Interviewer: The target is Ribonuclease VapC from Planctomycetota, and the binder is a nanobody. Residues are numbered straight along each chain as shown.

Target sequence: MNRLVIDASVLVKLFIEEVGSRSAALTVRKADALFAPDLLWPETGNILWKYCRRGELEAHEADAVLDEMLRMPIEIVEGQRLIRAAVKIATATDRTAYDCLYVAAAIEVDATLVTADERLCHALEGSPFAERVRPIGKK

Starting nanobody: EVQLVESGGGLVQAGGSLGLSCSASGLTVRDYAMGWYRQAPGKQREFVARILYLGTTNYADTVKGRFTISRDNAKNTVYLQMNSLKPEDTAVYYCSSSVDGEVDYWGQGTLVTVSS

Folding the sequences together gives this model.
């Protein structure tokens, strides 16, 4: 049973070609279930806004990408279910509550967080949470 | 060795339709971003359409609503259905395969001529 939490970094790579897009796509294609905290959407929106601000994406293209993302079969986990655990993890690991909401979601739904953020993965090595996170990158 | 071989080009009247095929060997089309570009005489090669790893499609604004890219994984082939053709669509059409936004391989191209 391959249960994954994905973050905004992975979600964007599925629909906008960038470094890691193929690896993200192959990883997600193998999943039996996809999950994310509700934080996924504001973070994804901010990434798309940055693309538009840099002139790398037109507004109508960002809207079309959002349509596709919203059709993805991602089960959203509500932040109020996660926030106590996220703060405890953040305090224990000195990571932001934003990052730790994704880790808390992985624990809550018995899944693994896949992320493009290798620094988060390294920061959690040696903690009780190390097995809940892995990078999507190519070896 | 990776090879991308286009076929289906030809002469067609304005308003008509034409279907292009791209047969791949040495790679599995399902696992790559596959695309079509075109180059008219005296112009730069330009993006036409692509189909991403999970099947999402993107199109240049100039062809939206008229062209459709698709992929048949069993035949390892990518298609471009071109409808409502205009003389401005006249070009050599190239199949491409990409990883992470960078084209790795090009086909040799197939000529499409749209007459008035």
């Amino acid at each position: 049973m391959n249960r994954l939490v994905i973050d905004a970094s992975v979600l964007v790579k599925l629909f906008i070609e960038e470094v890691g897009s193929r690896s993200a796509a192959l990883t997600v294609r193998k999943a039996d279930a996809l999950f994310a905290p509700d934080l996924l959407w504001p973070e994804t929106g901010n990434i798309l806004w940055k693309y538009c601000r840099r002139g790398e994406l037109e507004a109508h293209e960002a809207d079309a990408v959002l349509d596709e993302m919203l059709r993805m079969p991602i089960e959203i986990v509500e932040g109020q279910r996660l926030i106590r655990a996220a703060v405890k993890i953040a305090t224990a690991t000195d990571r932001t509550a934003y990052d730790c909401l994704y880790v808390a979601a992985a624990i809550e739904v018995d899944a693994t967080l896949v992320t493009a953020d290798e620094r988060l993965c390294h920061a959690l090595e040696g903690s009780p949470f190390a097995e809940r996170v892995r990078p999507i990158g190519k070896k | 060795e990776v090879q991308l071989v286009e076929s289906g080009g030809g002469l067609v009247q304005a308003g008509g339709s034409l279907g292009l095929s791209c047969s791949a060997s040495g790679l599995t089309v399902r696992d790559y971003a596959m695309g079509w570009y075109r180059q008219a005489p005296g112009k730069q090669r330009e993006f036409v359409a692509r189909i991403l790893y999970l099947g999402t499609t993107n199109y240049a604004d100039t062809v939206k609503g008229r062209f459709t890219i698709s992929r048949d994984n069993a035949k390892n082939t990518v298609y471009l259905q071109m409808n409502s053709l205009k003389p401005e669509d006249t070009a050599v059409y190239y199949c491409s395969s990409s990883v992470d936004g960078e084209v790795d391989y090009w086909g040799q191209g197939t000529l499409v001529t749209v007459s008035s």

Structures and outcomes alike are computed, not measured: each change is judged by the modelled complex and how favorable its interface looks. The first mutant carries one edit in CDR3, S98->A. What does it do?

Designer: Predicted binding is essentially unchanged, so the starting design remains the parent. The binder's S98 has no lasting contact with the target, and neither does A98. The edit removes a small polar group, and since that group touches nothing on the target, little would be expected to change.

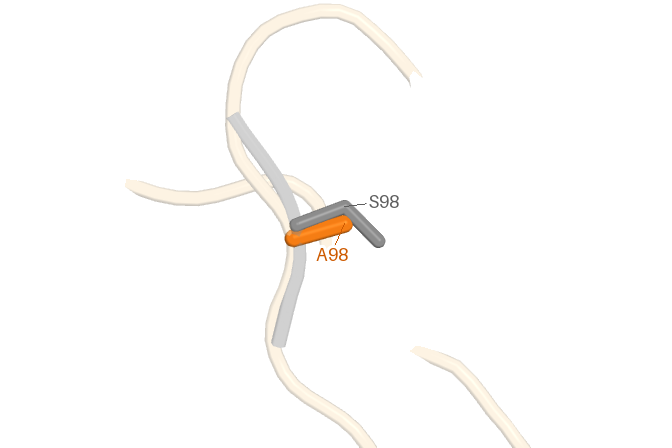
The nanobody's S98->A edit, with the old side chain in gray and the new one in orange; target residues are blue where drawn, but none is close enough here. Here and below, any dashes link polar atoms that lie close in one sampled model; a bond that most other predictions lack is treated as absent in the text.

Interviewer: Next come two edits together: T56->D in CDR2 and D100->E in CDR3. How does that mutant fare?

Designer: The modelled interaction gets much weaker, and the parent stays as it is. In the parent, the binder's T56 rests against the target's F15 and E68. D100 lies along the target's E17-to-G20 loop, and its side chain hydrogen-bonds to the backbone of G20, S21 and R22. For the mutant, the prediction doesn't settle on a reliable placement, so there are no new contacts to read. One plausible factor is D56, which would bring a negative charge towards the target's E68. E100 keeps its charge but is longer, and the pair can't be separated here.

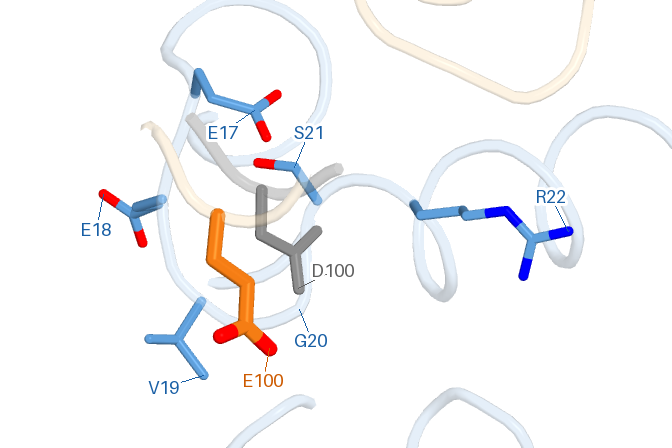
The D100->E edit on the nanobody, drawn with the target's E17, E18, V19, G20, S21 and R22.

Interviewer: Now two edits near the end of CDR3, V103->I and D104->L. What is the outcome?

Designer: Predicted binding is improved, and both edits carry forward into a new parent. The contacts don't explain why. Neither position has a lasting contact with the target before or after, and the binder's Y32 even loses its contact with the target's R22. Any benefit must be indirect, and it belongs to the pair, since neither edit is tried alone.

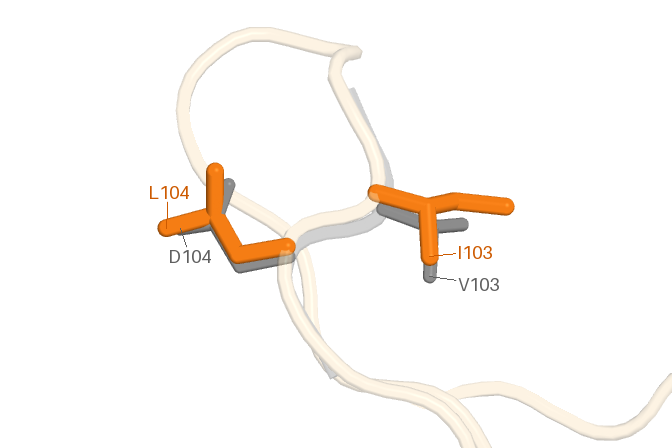
The V103->I and D104->L edits on the nanobody, with no target residue close enough to be drawn.

Interviewer: On that parent, CDR2 receives L54->Y and T56->N. What happens?

Designer: This mutant is predicted to bind less well, so neither edit is kept. The parent's L54 sits against the target's L14 and A25. Y54 keeps both neighbors and reaches M72 as well. N56 exchanges T56's contact with the target's F15 for a side-chain hydrogen bond to that residue's backbone. Meanwhile, the binder's L52 and Y53 both lose contact with the target's E17. Perhaps the bulkier ring at 54 disturbs the fit of its neighbors, but N56 arrives with it, so the blame can't be assigned.

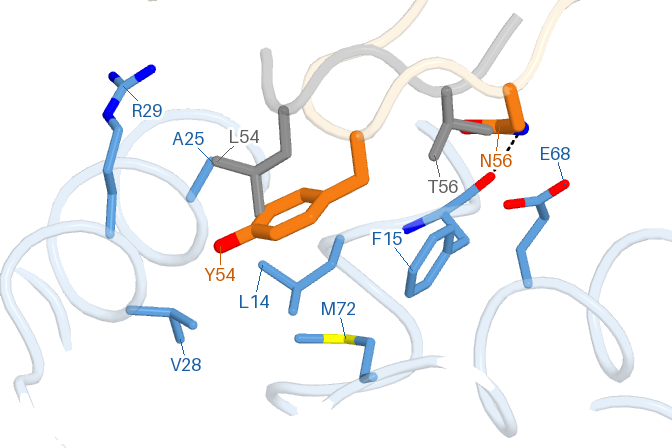
The L54->Y and T56->N edits on the nanobody, near the target's L14, F15, A25, V28, R29, E68 and M72.

Interviewer: Two more CDR2 edits, T57->K and N58->Q, go onto the same parent. Where does that lead?

Designer: To a stronger modelled interaction, and both edits join the parent. T57 has no lasting target contact, and K57 has none either. N58 also starts without one, but the side chain of Q58 forms a hydrogen bond to the backbone of the target's F15. Q58's extra length may be what lets it reach. That bond is the visible gain, though the improvement still belongs to the two edits together.

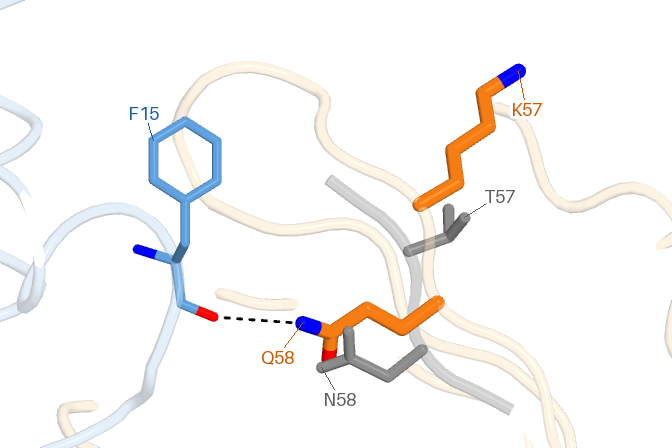
The T57->K and N58->Q edits on the nanobody, with the target's F15.

Interviewer: With K57 and Q58 in place, the next mutant combines R30->K in CDR1 with L54->I in CDR2. What does the prediction say?

Designer: Predicted binding is reduced, and the parent keeps R30 and L54. At position 30 the contacts stay the same: a hydrogen bond from the binder's backbone to the target's R29, contact with that residue, and two positive charges close together. At 54, isoleucine still meets the target's L14 and A25 and gains F15, but gives up R29. Isoleucine is as greasy as leucine but differently branched, so shape may matter here. The double edit leaves that unproven.

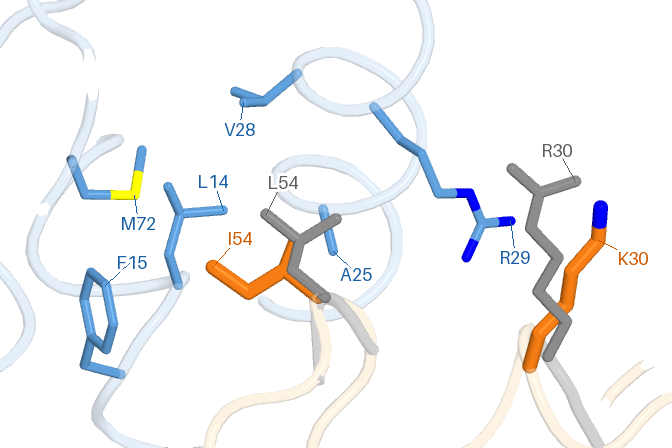
The R30->K and L54->I edits on the nanobody, with the target's L14, F15, A25, V28, R29 and M72.

Interviewer: A single CDR2 edit now, Y53->I. How does it compare with the parent?

Designer: It gives a stronger modelled interaction, and I53 is carried forward. This is despite visible losses. The parent's Y53 hydrogen-bonds to the target's E17 and also touches S21, R22 and A25, while I53 keeps only R22 and A25. The binder's G101 loses a backbone hydrogen bond to E17 too. On the other side of the ledger, Y32 regains contact with the target's R22, and D100 no longer sits close to the like charge of E17. Easing that repulsion may be part of the gain. The edit stands alone, so the improvement is its own.

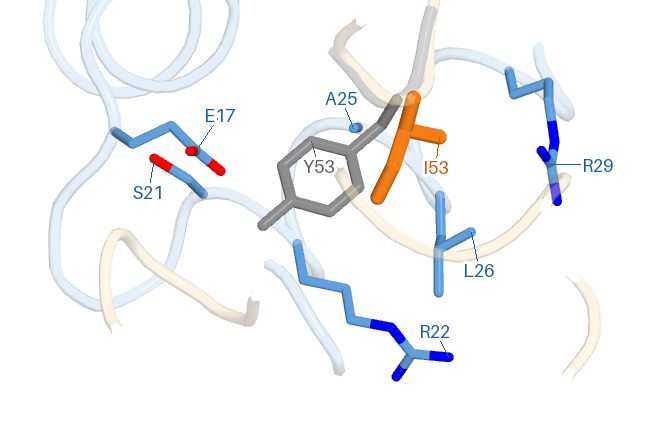
The Y53->I edit on the nanobody, with the target's E17, S21, R22, A25, L26 and R29.

Interviewer: Position 54 comes up again, this time alone, as L54->R. What is the result?

Designer: A large drop in predicted binding, so L54 stays in the parent. That leucine now lies against the target's L14, A25, V28 and the side of R29. R54 keeps only L14. A likely reason is charge: arginine brings a positive group to a mostly greasy patch that already has the target's R29 beside it.

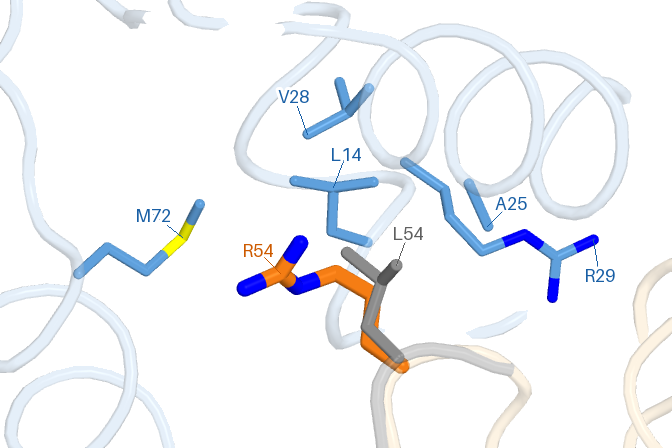
The L54->R edit on the nanobody, with the target's L14, A25, V28, R29 and M72.

Interviewer: What about A33->S in CDR1 together with L52->R in CDR2?

Designer: The modelled interaction gets weaker, and both edits are dropped. Residue 33 only grazes the target's E17, as alanine or as serine. L52 touches the target's F15 and E17. R52 keeps F15 and adds a side-chain hydrogen bond to its backbone, but loses E17. Nearby, the binder's T56 loses the target's E68, and Q58 loses its hydrogen bond to the F15 backbone. The new bond apparently doesn't repay those losses, although the two edits aren't tested apart.

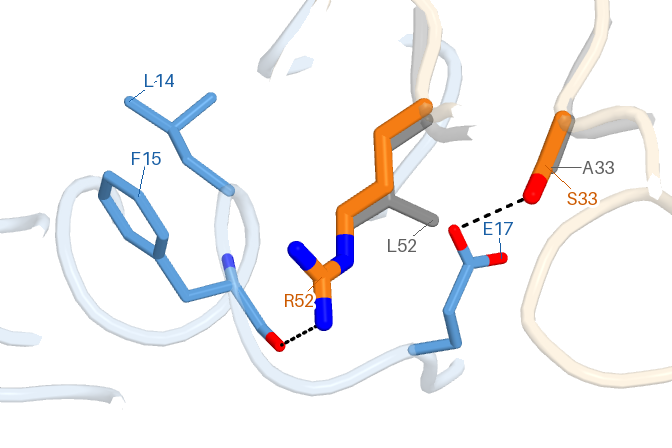
The A33->S and L52->R edits on the nanobody, with the target's L14, F15 and E17.

Interviewer: Now D100 alone is edited, D100->I. How does the mutant do?

Designer: Far worse than the parent in the prediction, so D100 is retained. The aspartate touches the target's E18, V19 and G20, and its side chain hydrogen-bonds to the backbone of G20, S21 and R22. With I100, the model finds no dependable binding arrangement. Isoleucine's side chain can't form hydrogen bonds, which probably accounts for much of the damage.

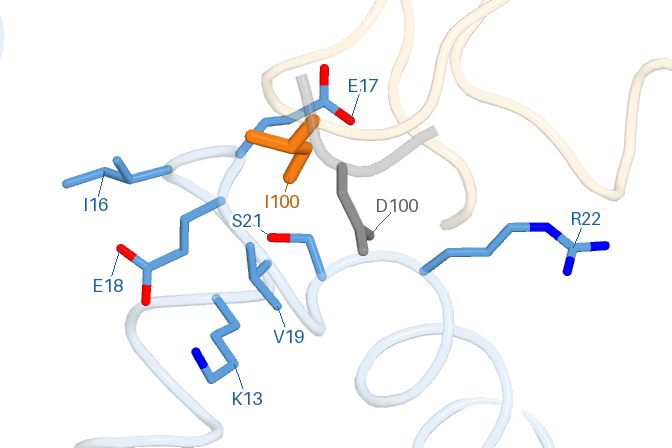
The D100->I edit on the nanobody, laid onto the earlier design's pose, with the target's K13, I16, E17, E18, V19, S21 and R22.

Interviewer: Turning to CDR1, the next mutant carries Y32->V and A33->G. Does anything shift?

Designer: Hardly: predicted binding is about the same, and the parent is left alone. Y32 lies against the target's R22, while the smaller V32 only brushes it. Residue 33 keeps its glancing touch on the target's E17. The contact between Y32 and R22 seems to contribute little in this model, because shrinking it costs almost nothing.

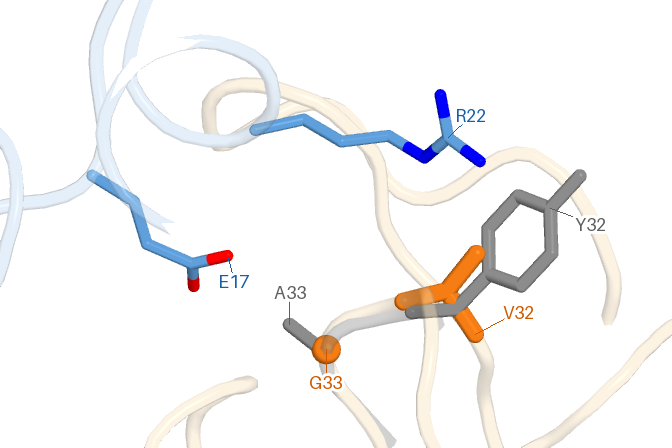
The Y32->V and A33->G edits on the nanobody, with the target's E17 and R22.

Interviewer: L52->V in CDR2 is then paired with D100->R in CDR3. What comes of it?

Designer: The predicted interaction weakens severely, and neither edit survives. In the parent, L52 touches the target's F15 and E17, while D100 holds the loop backbone through its hydrogen bonds. The mutant has no trustworthy predicted pose to compare. R100 replaces a short acid with a long, positively charged side chain, a likely cause of trouble given how poorly I100 fares alone. How much V52 adds is unknown.

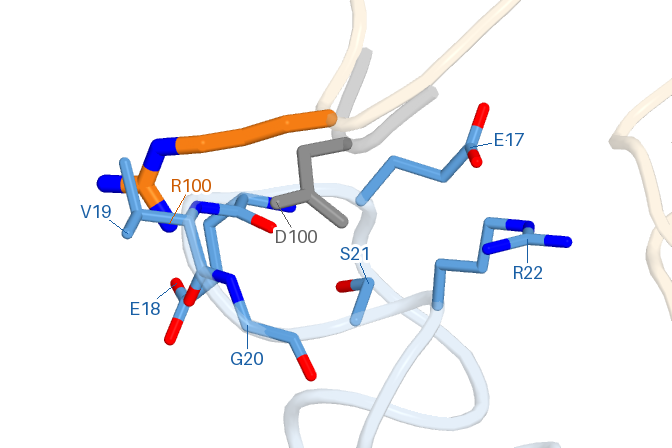
The D100->R edit on the nanobody, laid onto the earlier design's pose, with the target's E17, E18, V19, G20, S21 and R22.

Interviewer: And D31->P with Y32->M, both in CDR1?

Designer: Predicted binding is greatly reduced, so the parent keeps D31 and Y32. D31 makes a backbone hydrogen bond to the target's R22, and its acidic side chain forms a salt bridge with the target's R29. The mutant's pose is too uncertain to show what replaces them. Proline has no charge with which to pair with R29, which may be part of the problem. M32 changes at the same time, so this mutant can't settle the matter.

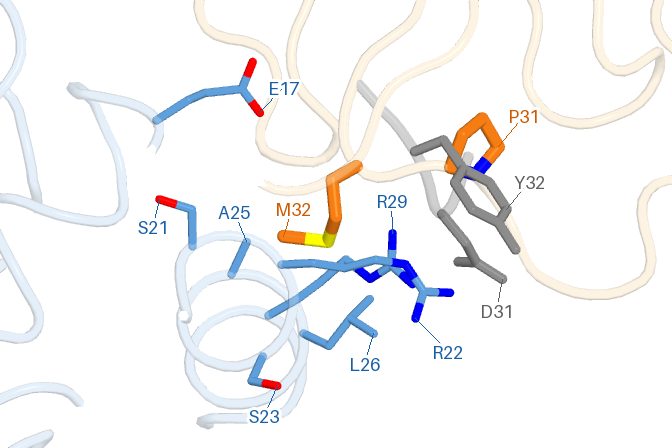
The D31->P and Y32->M edits on the nanobody, laid onto the earlier design's pose, with the target's E17, S21, R22, S23, A25, L26 and R29.

Interviewer: Position 54 is edited alone once more, L54->S. What does that do?

Designer: It weakens the modelled interaction by a wide margin, and L54 remains. S54 gains a side-chain hydrogen bond to the backbone of the target's L14, but the leucine's contacts with L14, A25, V28 and R29 are gone. The binder's Y32 also loses the target's R22. Serine is probably too small and too polar to fill this greasy patch, and one hydrogen bond doesn't make up for it.

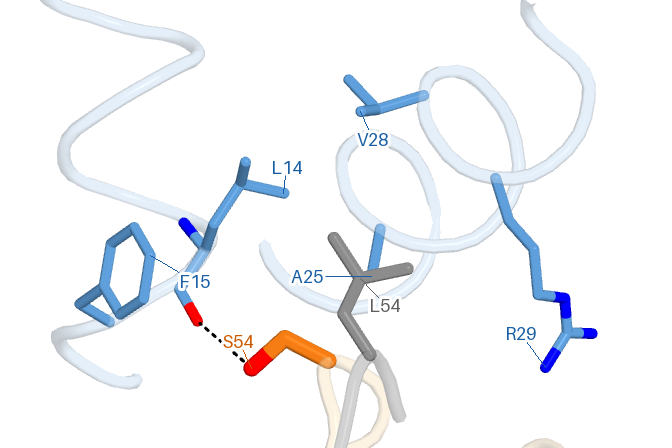
The L54->S edit on the nanobody, with the target's L14, F15, A25, V28 and R29.

Interviewer: D31 now gets an edit of its own, D31->Q. How does it turn out?

Designer: Worse than the parent, though not drastically, so the aspartate stays. Q31 preserves the backbone hydrogen bond to the target's R22 but loses the salt bridge with R29. Glutamine is polar but uncharged, so the loss of that charge pairing is the likeliest explanation.

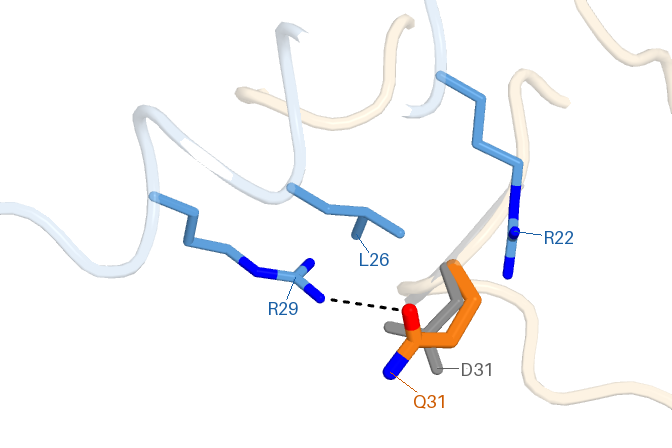
The D31->Q edit on the nanobody, with the target's R22, L26 and R29.

Interviewer: At the start of CDR2, R50->K is tried. What changes?

Designer: Very little in predicted binding, and R50 is kept. The arginine only skims the target's E17, whereas K50 forms a salt bridge with it. That looks like a gain on paper, yet the prediction gives it no clear credit, and the contacts don't say why.

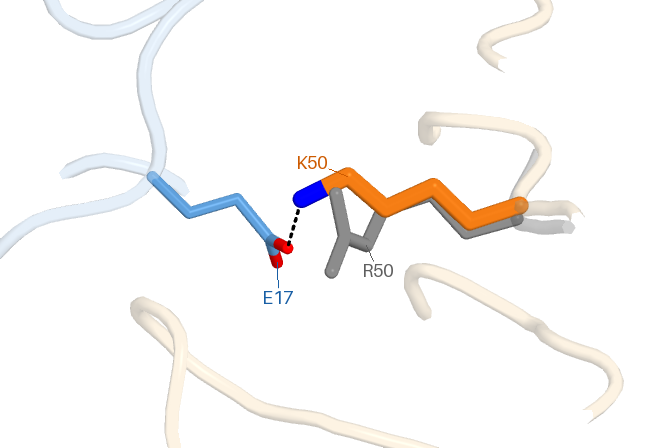
The R50->K edit on the nanobody, with the target's E17.

Interviewer: What if R50 becomes acidic, R50->D, alongside D31->S?

Designer: The prediction turns much worse, and both edits are rejected. The parent's D31 has its salt bridge with the target's R29 and its backbone hydrogen bond to R22, while R50 lies near E17. No reliable pose emerges for the mutant. S31 can't supply the lost negative charge, and D50 would add one near the target's E17, so charge is a reasonable suspect at both positions. Their shares can't be divided.

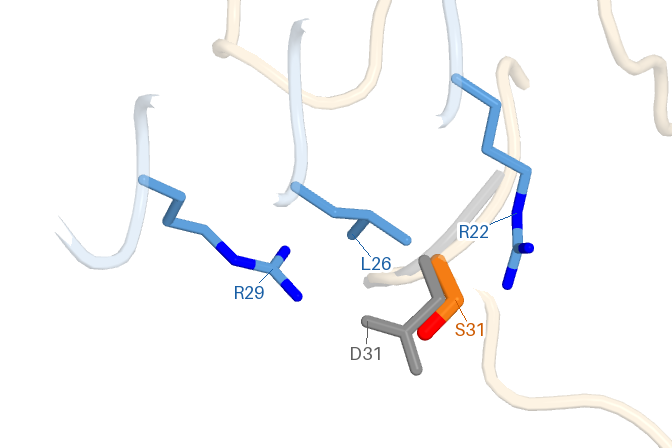
The D31->S edit on the nanobody, laid onto the earlier design's pose, with the target's R22, L26 and R29.

Interviewer: Which design stands as the best overall, and how does it compare with the start?

Designer: The best is the parent carrying Y53->I, T57->K, N58->Q, V103->I and D104->L. Its predicted binding is far better than the starting design's, and its modelled interface is confident. Whether it binds in reality is unknown.

Final nanobody: EVQLVESGGGLVQAGGSLGLSCSASGLTVRDYAMGWYRQAPGKQREFVARILILGTKQYADTVKGRFTISRDNAKNTVYLQMNSLKPEDTAVYYCSSSVDGEILYWGQGTLVTVSS

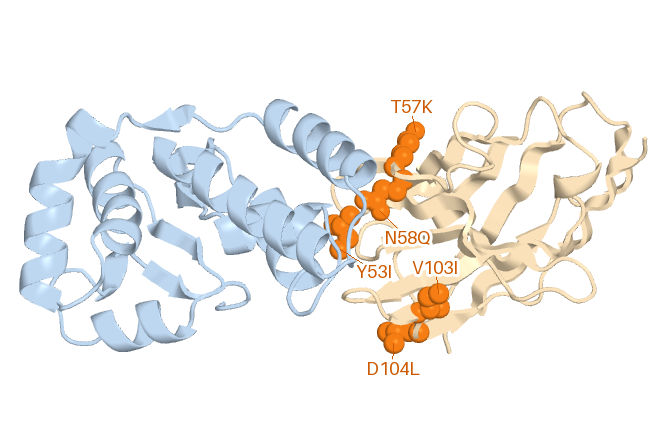
The whole final complex, with the target in pale blue, the nanobody in pale orange, and the side chains that differ from the start as orange spheres.

Interviewer: What, then, does this target want from a binder?

Designer: The predictions favor three anchors. Position 54 wants a leucine against the target's L14, A25, V28 and R29. Arginine and serine each do great harm there alone, while tyrosine and isoleucine appear only in weaker double mutants. Position 100 wants a short acid whose side chain can hydrogen-bond to the backbone of the target's G20, S21 and R22. Isoleucine alone is very damaging, and glutamate and arginine fail in pairs. Position 31 wants a negative charge facing the target's R29, since even glutamine, which keeps the backbone bond, is worse.

Around these, position 53 prefers isoleucine to tyrosine, even at the cost of a hydrogen bond to the target's E17. Glutamine at 58 looks useful for reaching the backbone of F15, though it is only tested with K57. A greasy residue at 52 seems sensible beside F15, but its edits always come with others. The I103 and L104 pair helps without touching the target, so residues outside the contact surface deserve attention too.

Positions 32 and 98 appear tolerant: V32 (paired with G33) and A98 change little. At 50, either arginine or lysine serves. What to avoid is a charged or small polar side chain at 54, the loss of the acid at 31 or 100, and, more tentatively, new negative charge near the target's E17 or E68. Nor is a new hydrogen bond or salt bridge enough by itself: S54, R52 and K50 each gain one, and none of those mutants is predicted to beat its parent.